The target is a high mobility group protein from Microsporidia: MVTEKSKKPRSKTAVKRRKDPNAPKKPMSGYFIFGQEQRKKNEELSRLPVADQGRAISEMWKKLSDEEREEYNKISNRERELYQARIEEYKKSDEYHNHLEKVAADEAAAGKKKKGIKKVTGYNEFFKAVRKAVSEENPSFTMMETTSAVAKRWKELSEDEKAVYNKIAEEKNVKAGLVGG

The starting design is a 72-residue minibinder: SALAEDAIQNADWLLDMLDDVDEDQLLQVVADAVGIMHMVFDLRSKDPRAARRLRRRRRRLVRRLRRAFRRR

The site centres on two aromatic target residues, Y31 and F32, with positively charged side chains such as K26, K62, R69 and R80 around them. The binder meets this surface with its first two helices and the loop between them. The structures and binding effects described here may be plausible, but all are computed rather than measured. Each candidate makes one edit to the parent, the best design so far.

## Candidate 1: R71L

Q: Binder R71, in helix 3, has no lasting contact with the target. Would the R71L variant bind better or worse than the parent?

A: Neither; it is predicted to bind about the same. Leucine finds no steady partner either, so the position probably lies too far from the interface to matter. The parent keeps R71.

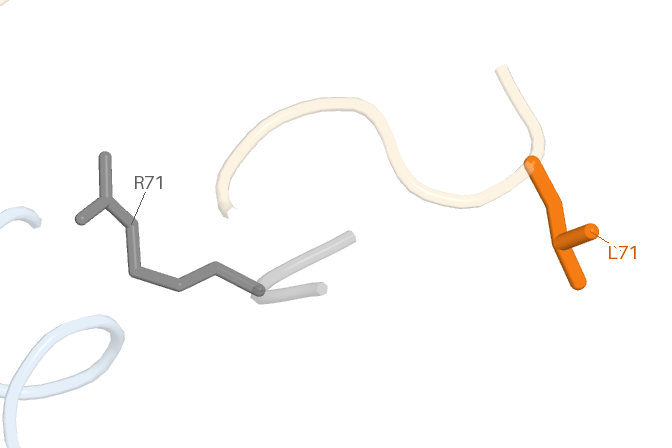
R71L, with the old binder overlaid on the new pose, the old side chain gray and the new one orange; target residues, blue in close-ups, are too distant to appear here. Only one of the repeated predictions is pictured each time, with dashes for its possible hydrogen bonds; the text counts only contacts that most of the models share.

## Candidate 2: Q28I

Q: Binder Q28, in helix 2, rests against target F32 and R39 and hydrogen-bonds to Q36 and the F32 backbone. Does Q28I strengthen the binder's hold?

A: No, predicted binding stays roughly where it was. Isoleucine gives up the hydrogen bonds but lies against target F32 and Q36. Its nonpolar bulk may make up for the lost polar contacts. Q28 stays.

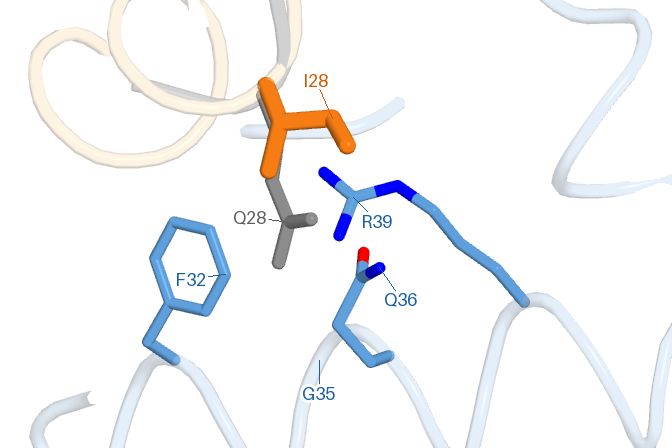
Q28I beside target F32, G35, Q36 and R39.

## Candidate 3: D16E

Q: Binder D16, in helix 1, makes a backbone hydrogen bond with target K26. Is D16E predicted to strengthen or weaken binding?

A: Neither; predicted binding hardly moves. Glutamate keeps that bond and forms a salt bridge with target R80. The charge pair may only just repay the cost of ordering a longer side chain. The edit is dropped.

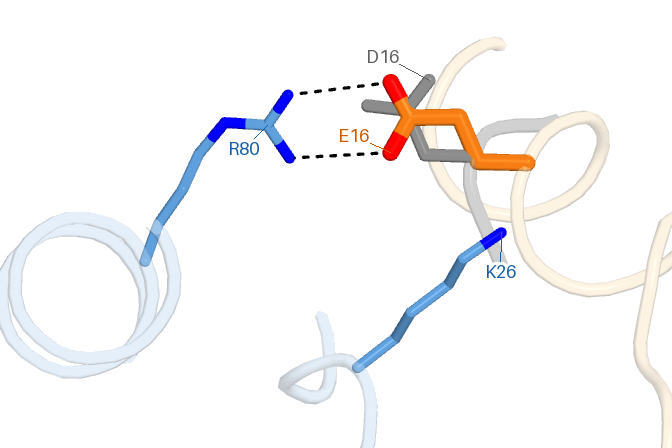
D16E with target K26 and R80.

## Candidate 4: M39Q

Q: Binder M39, in helix 2, sits against target Y31 and S58. What does M39Q do to complex formation?

A: It is predicted to leave it essentially unaffected. Glutamine hydrogen-bonds to target S58 and touches K62. The pose shifts, bringing helix 3 against target F127 and M143 while binder L3 and D6 lose contacts. Gains and losses plausibly cancel, and M39 stays.

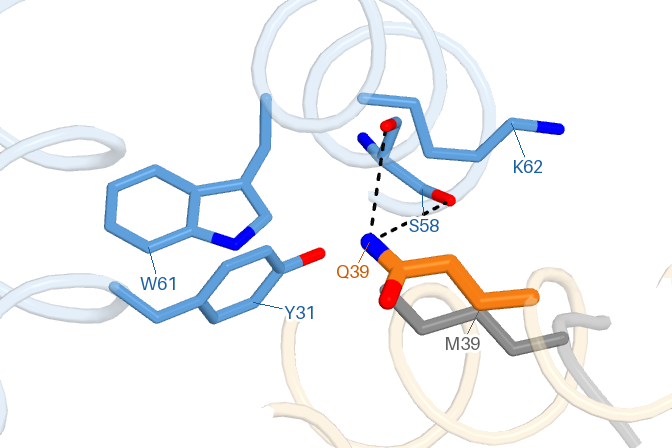
M39Q near target Y31, S58, W61 and K62, with the old binder overlaid on the new pose.

## Candidate 5: A31G

Q: Binder A31, in helix 2, touches target V50. Would the A31G variant bind better or worse than the parent?

A: Neither; the prediction is about the same. Glycine only grazes target R39, V50 and G54, suggesting that alanine's methyl group contributes little. The parent is unchanged.

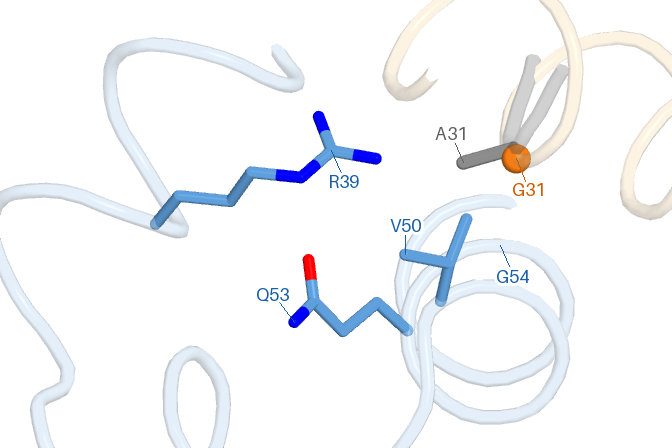
A31G facing target R39, V50, Q53 and G54.

## Candidate 6: N10Q

Q: Binder N10, in helix 1, hydrogen-bonds to target S29 and leans on Y31. Does N10Q strengthen the binder's hold?

A: Yes, it strengthens predicted binding. Glutamine keeps those contacts and adds hydrogen bonds to target N73 and the Y31 backbone. Nearby, binder M17 takes over from W13 against target M28. The extra methylene probably lets the same amide group reach more partners. N10Q is carried forward.

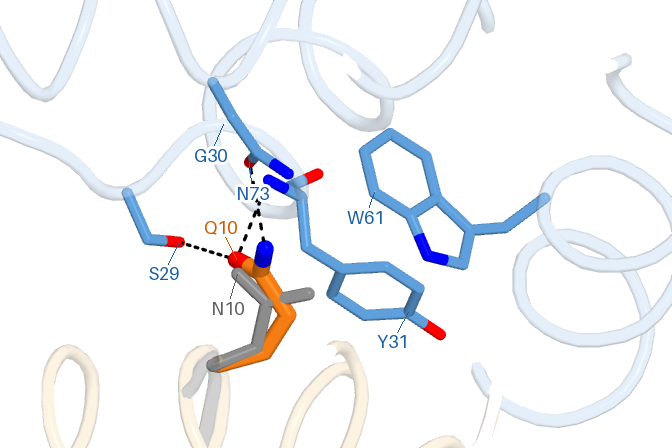
N10Q among target S29, G30, Y31, W61 and N73.

## Candidate 7: Q25Y

Q: Binder Q25, in helix 2, lies against target F32. Is Q25Y predicted to strengthen or weaken binding?

A: Neither; predicted binding stays about level. Tyrosine touches target M28 as well as F32, but the pose shifts. Binder M17 loses those same partners, and D16 loses the salt bridge it has in this parent with target R80. The ring seems to trade contacts more than add them, and Q25 stays.

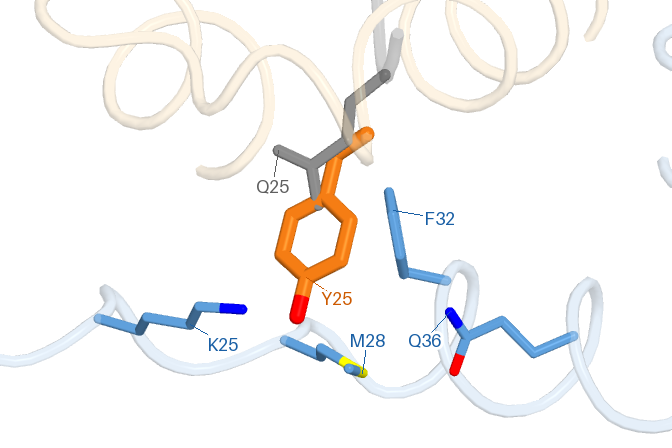
Q25Y with target K25, M28, F32 and Q36.

## Candidate 8: A31Y

Q: In this parent, binder A31 only brushes target R39, V50, Q53 and G54. How does A31Y affect complex formation?

A: Complex formation is predicted to be strongly disfavoured. The tyrosine presses against target R39, V50 and Q53. Binder W13 and D32 gain contacts, but D16, M17 and L27 stop resting on target K26, M28 and V50, respectively. A large ring probably cannot fit without disturbing the wider interface. Alanine stays.

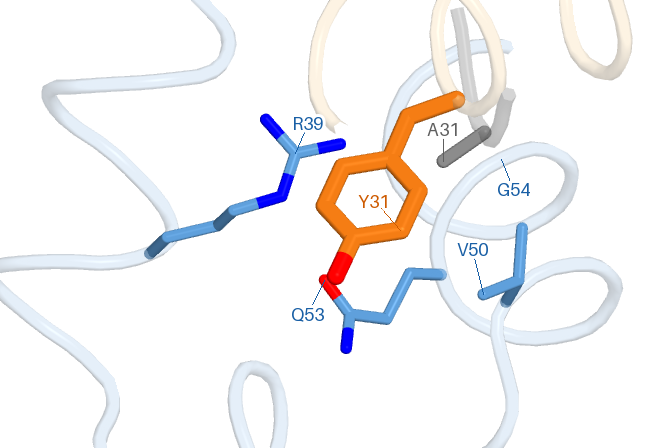
A31Y facing target R39, V50, Q53 and G54.

## Candidate 9: L3F

Q: Binder L3, early in helix 1, nestles against target K62 and R69. Would the L3F variant bind better or worse than the parent?

A: It is predicted to bind better. Phenylalanine keeps the same partners, and binder Q10 now touches target W61. A flat aromatic ring may suit the long stems and positive tips of lysine and arginine better than leucine does. L3F joins N10Q in the parent.

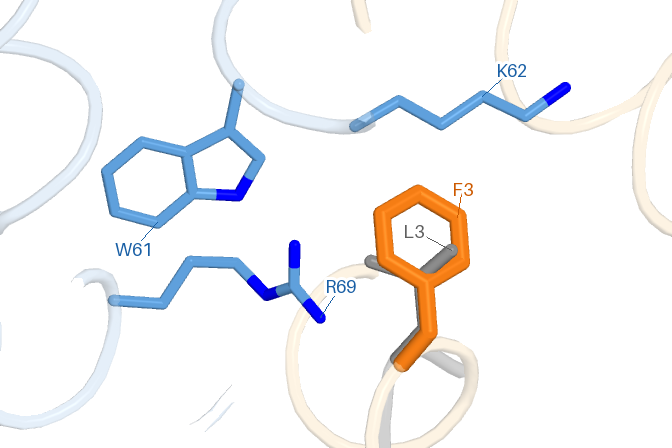
L3F next to target W61, K62 and R69.

## Candidate 10: D6M

Q: Binder D6, in helix 1, now sits against target W61 and hydrogen-bonds to it and to N73. Does D6M strengthen the binder's hold?

A: No, predicted binding gets much weaker. Methionine touches target W61 and R69 but makes neither hydrogen bond. Binder F3 also loses target R69, while binder Q10 loses target W61 and its bond to the Y31 backbone. Aspartate probably anchors a polar network that nonpolar contact cannot replace. D6 stays.

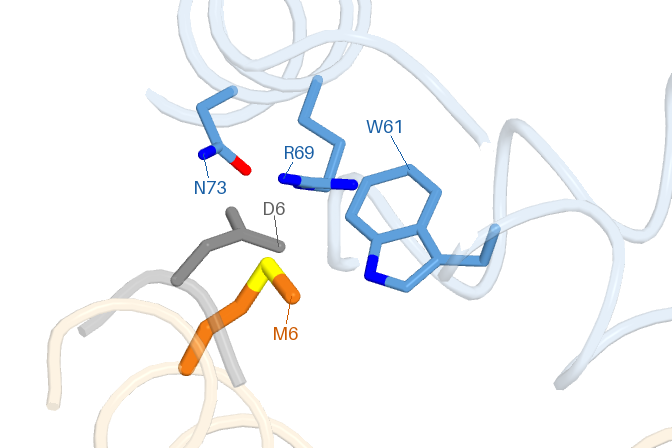
D6M with target W61, R69 and N73.

## Candidate 11: D22S

Q: Binder D22, in the loop after helix 1, forms a salt bridge with target K25. Is D22S predicted to strengthen or weaken binding?

A: Neither; predicted binding is much the same. Serine makes no lasting target contact, so the bridge seems dispensable, as charge pairs exposed to water often are. The parent keeps D22.

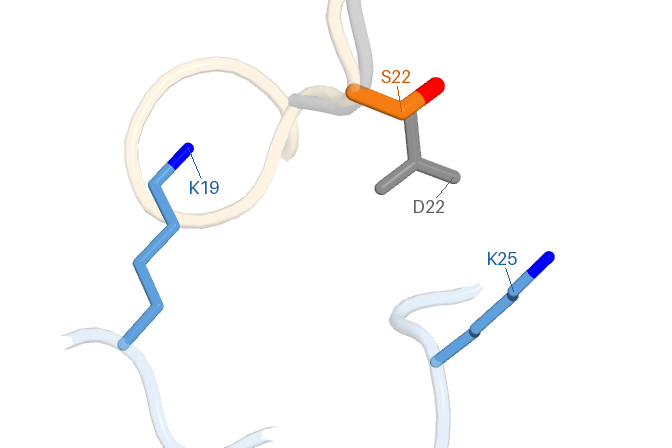
D22S near target K19 and K25.

## Candidate 12: E23I

Q: Binder E23, at the start of helix 2, has no steady partner on the target. What does E23I do to complex formation?

A: Complex formation is predicted to be disfavoured. Isoleucine has no steady partner either, so direct contacts do not explain the result. Binder D19 does lose a salt bridge with target K26, which may point to an indirect effect. E23 stays.

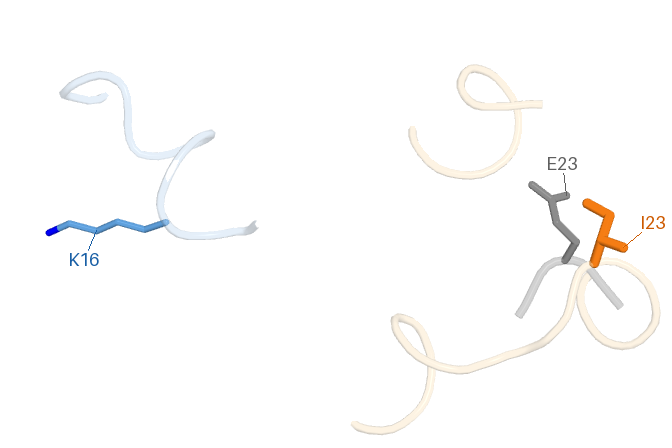
E23I with target K16.

## Candidate 13: V30A

Q: Binder V30, in helix 2, rests on target V50. Would the V30A variant bind better or worse than the parent?

A: Better, according to the prediction. Alanine hardly reaches target V50, but binder L14 and V29 now meet target F32, and binder Q10 hydrogen-bonds to the target's G30 backbone. Binder G35 and H38 give up some contacts. Trimming the side chain may let the helices settle closer around target F32. V30A is carried forward.

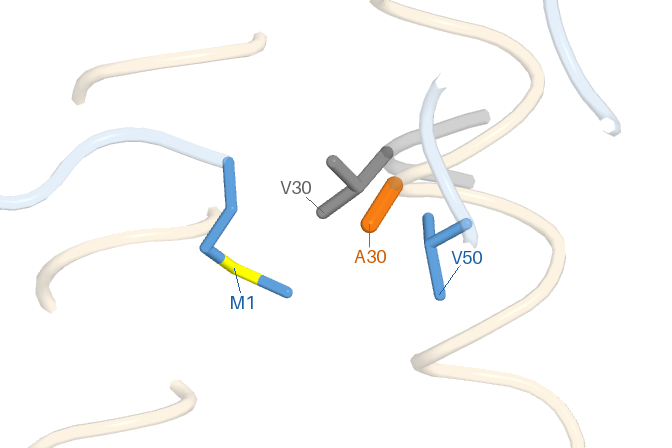
V30A with target M1 and V50.

## Candidate 14: Q28S

Q: Binder Q28 still lies against target F32 and R39 and hydrogen-bonds to the F32 backbone. Does Q28S strengthen the binder's hold?

A: No, predicted binding becomes far weaker, despite new contacts elsewhere in helix 2. Serine touches target F32 and hydrogen-bonds to Q36, but loses R39 and the backbone bond. Isoleucine loses those too without a predicted penalty, albeit in an earlier parent, so missing bulk is the likelier cause. Q28 stays.

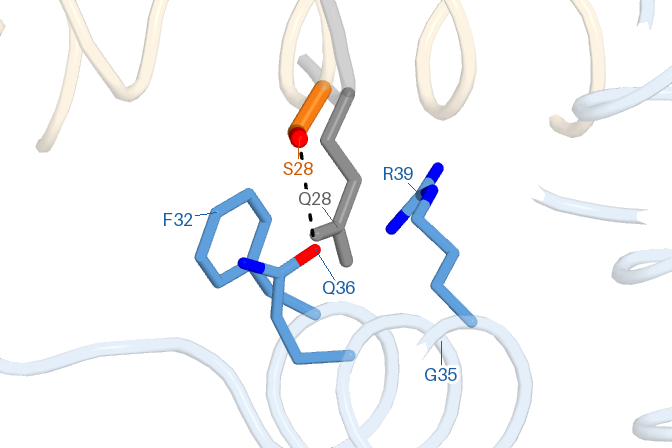
Q28S beside target F32, G35, Q36 and R39.

## Candidate 15: D19E

Q: Binder D19, at the end of helix 1, forms a salt bridge with target K26. Is D19E predicted to strengthen or weaken binding?

A: It is predicted to weaken it. Glutamate only skims target K26, and binder Q10, L14 and D16 also lose contacts. Since the charge is unchanged, the longer side chain probably places it less well. The parent keeps D19.

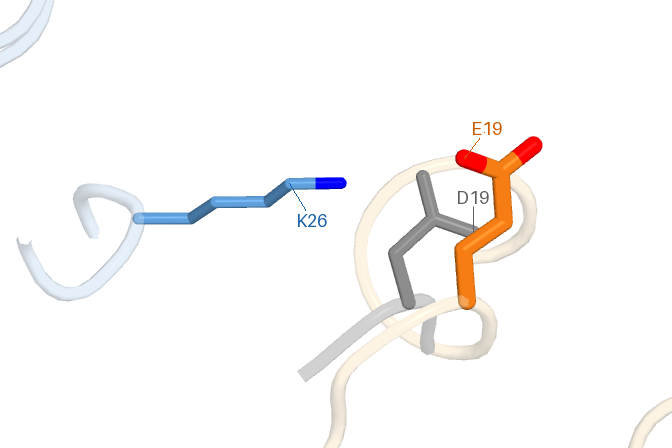
D19E with target K26.

## What this target wants

The best design combines L3F+N10Q+V30A, has a confidently modelled interface, and is predicted to bind far better than the start: SAFAEDAIQQADWLLDMLDDVDEDQLLQVAADAVGIMHMVFDLRSKDPRAARRLRRRRRRLVRRLRRAFRRR

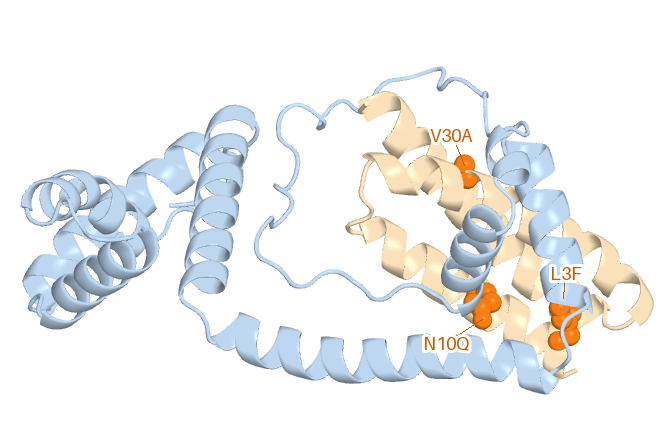
The final complex, with the target pale blue, the binder pale orange and the side chains changed by L3F+N10Q+V30A as orange spheres.

On binder helix 1, the predictions favour an aromatic ring at position 3, against target K62 and R69. They also favour aspartate at 6 and glutamine at 10, which together hydrogen-bond to target S29, W61, N73 and the backbone of G30 and Y31. At binder position 19, the shorter aspartate suits target K26 better than glutamate.

On helix 2, they favour small side chains at 30 and 31, opposite target V50, and one about the size of glutamine or isoleucine at 28, against target F32.

The predictions argue against replacing binder D6 with a nonpolar side chain, crowding position 31, shrinking position 28 or lengthening D19. For less clear reasons, they also prefer glutamate to isoleucine at 23. Overall, they favour side chains sized to fit around the target's Y31 and F32, with the neighbouring hydrogen bonds from helix 1 kept intact.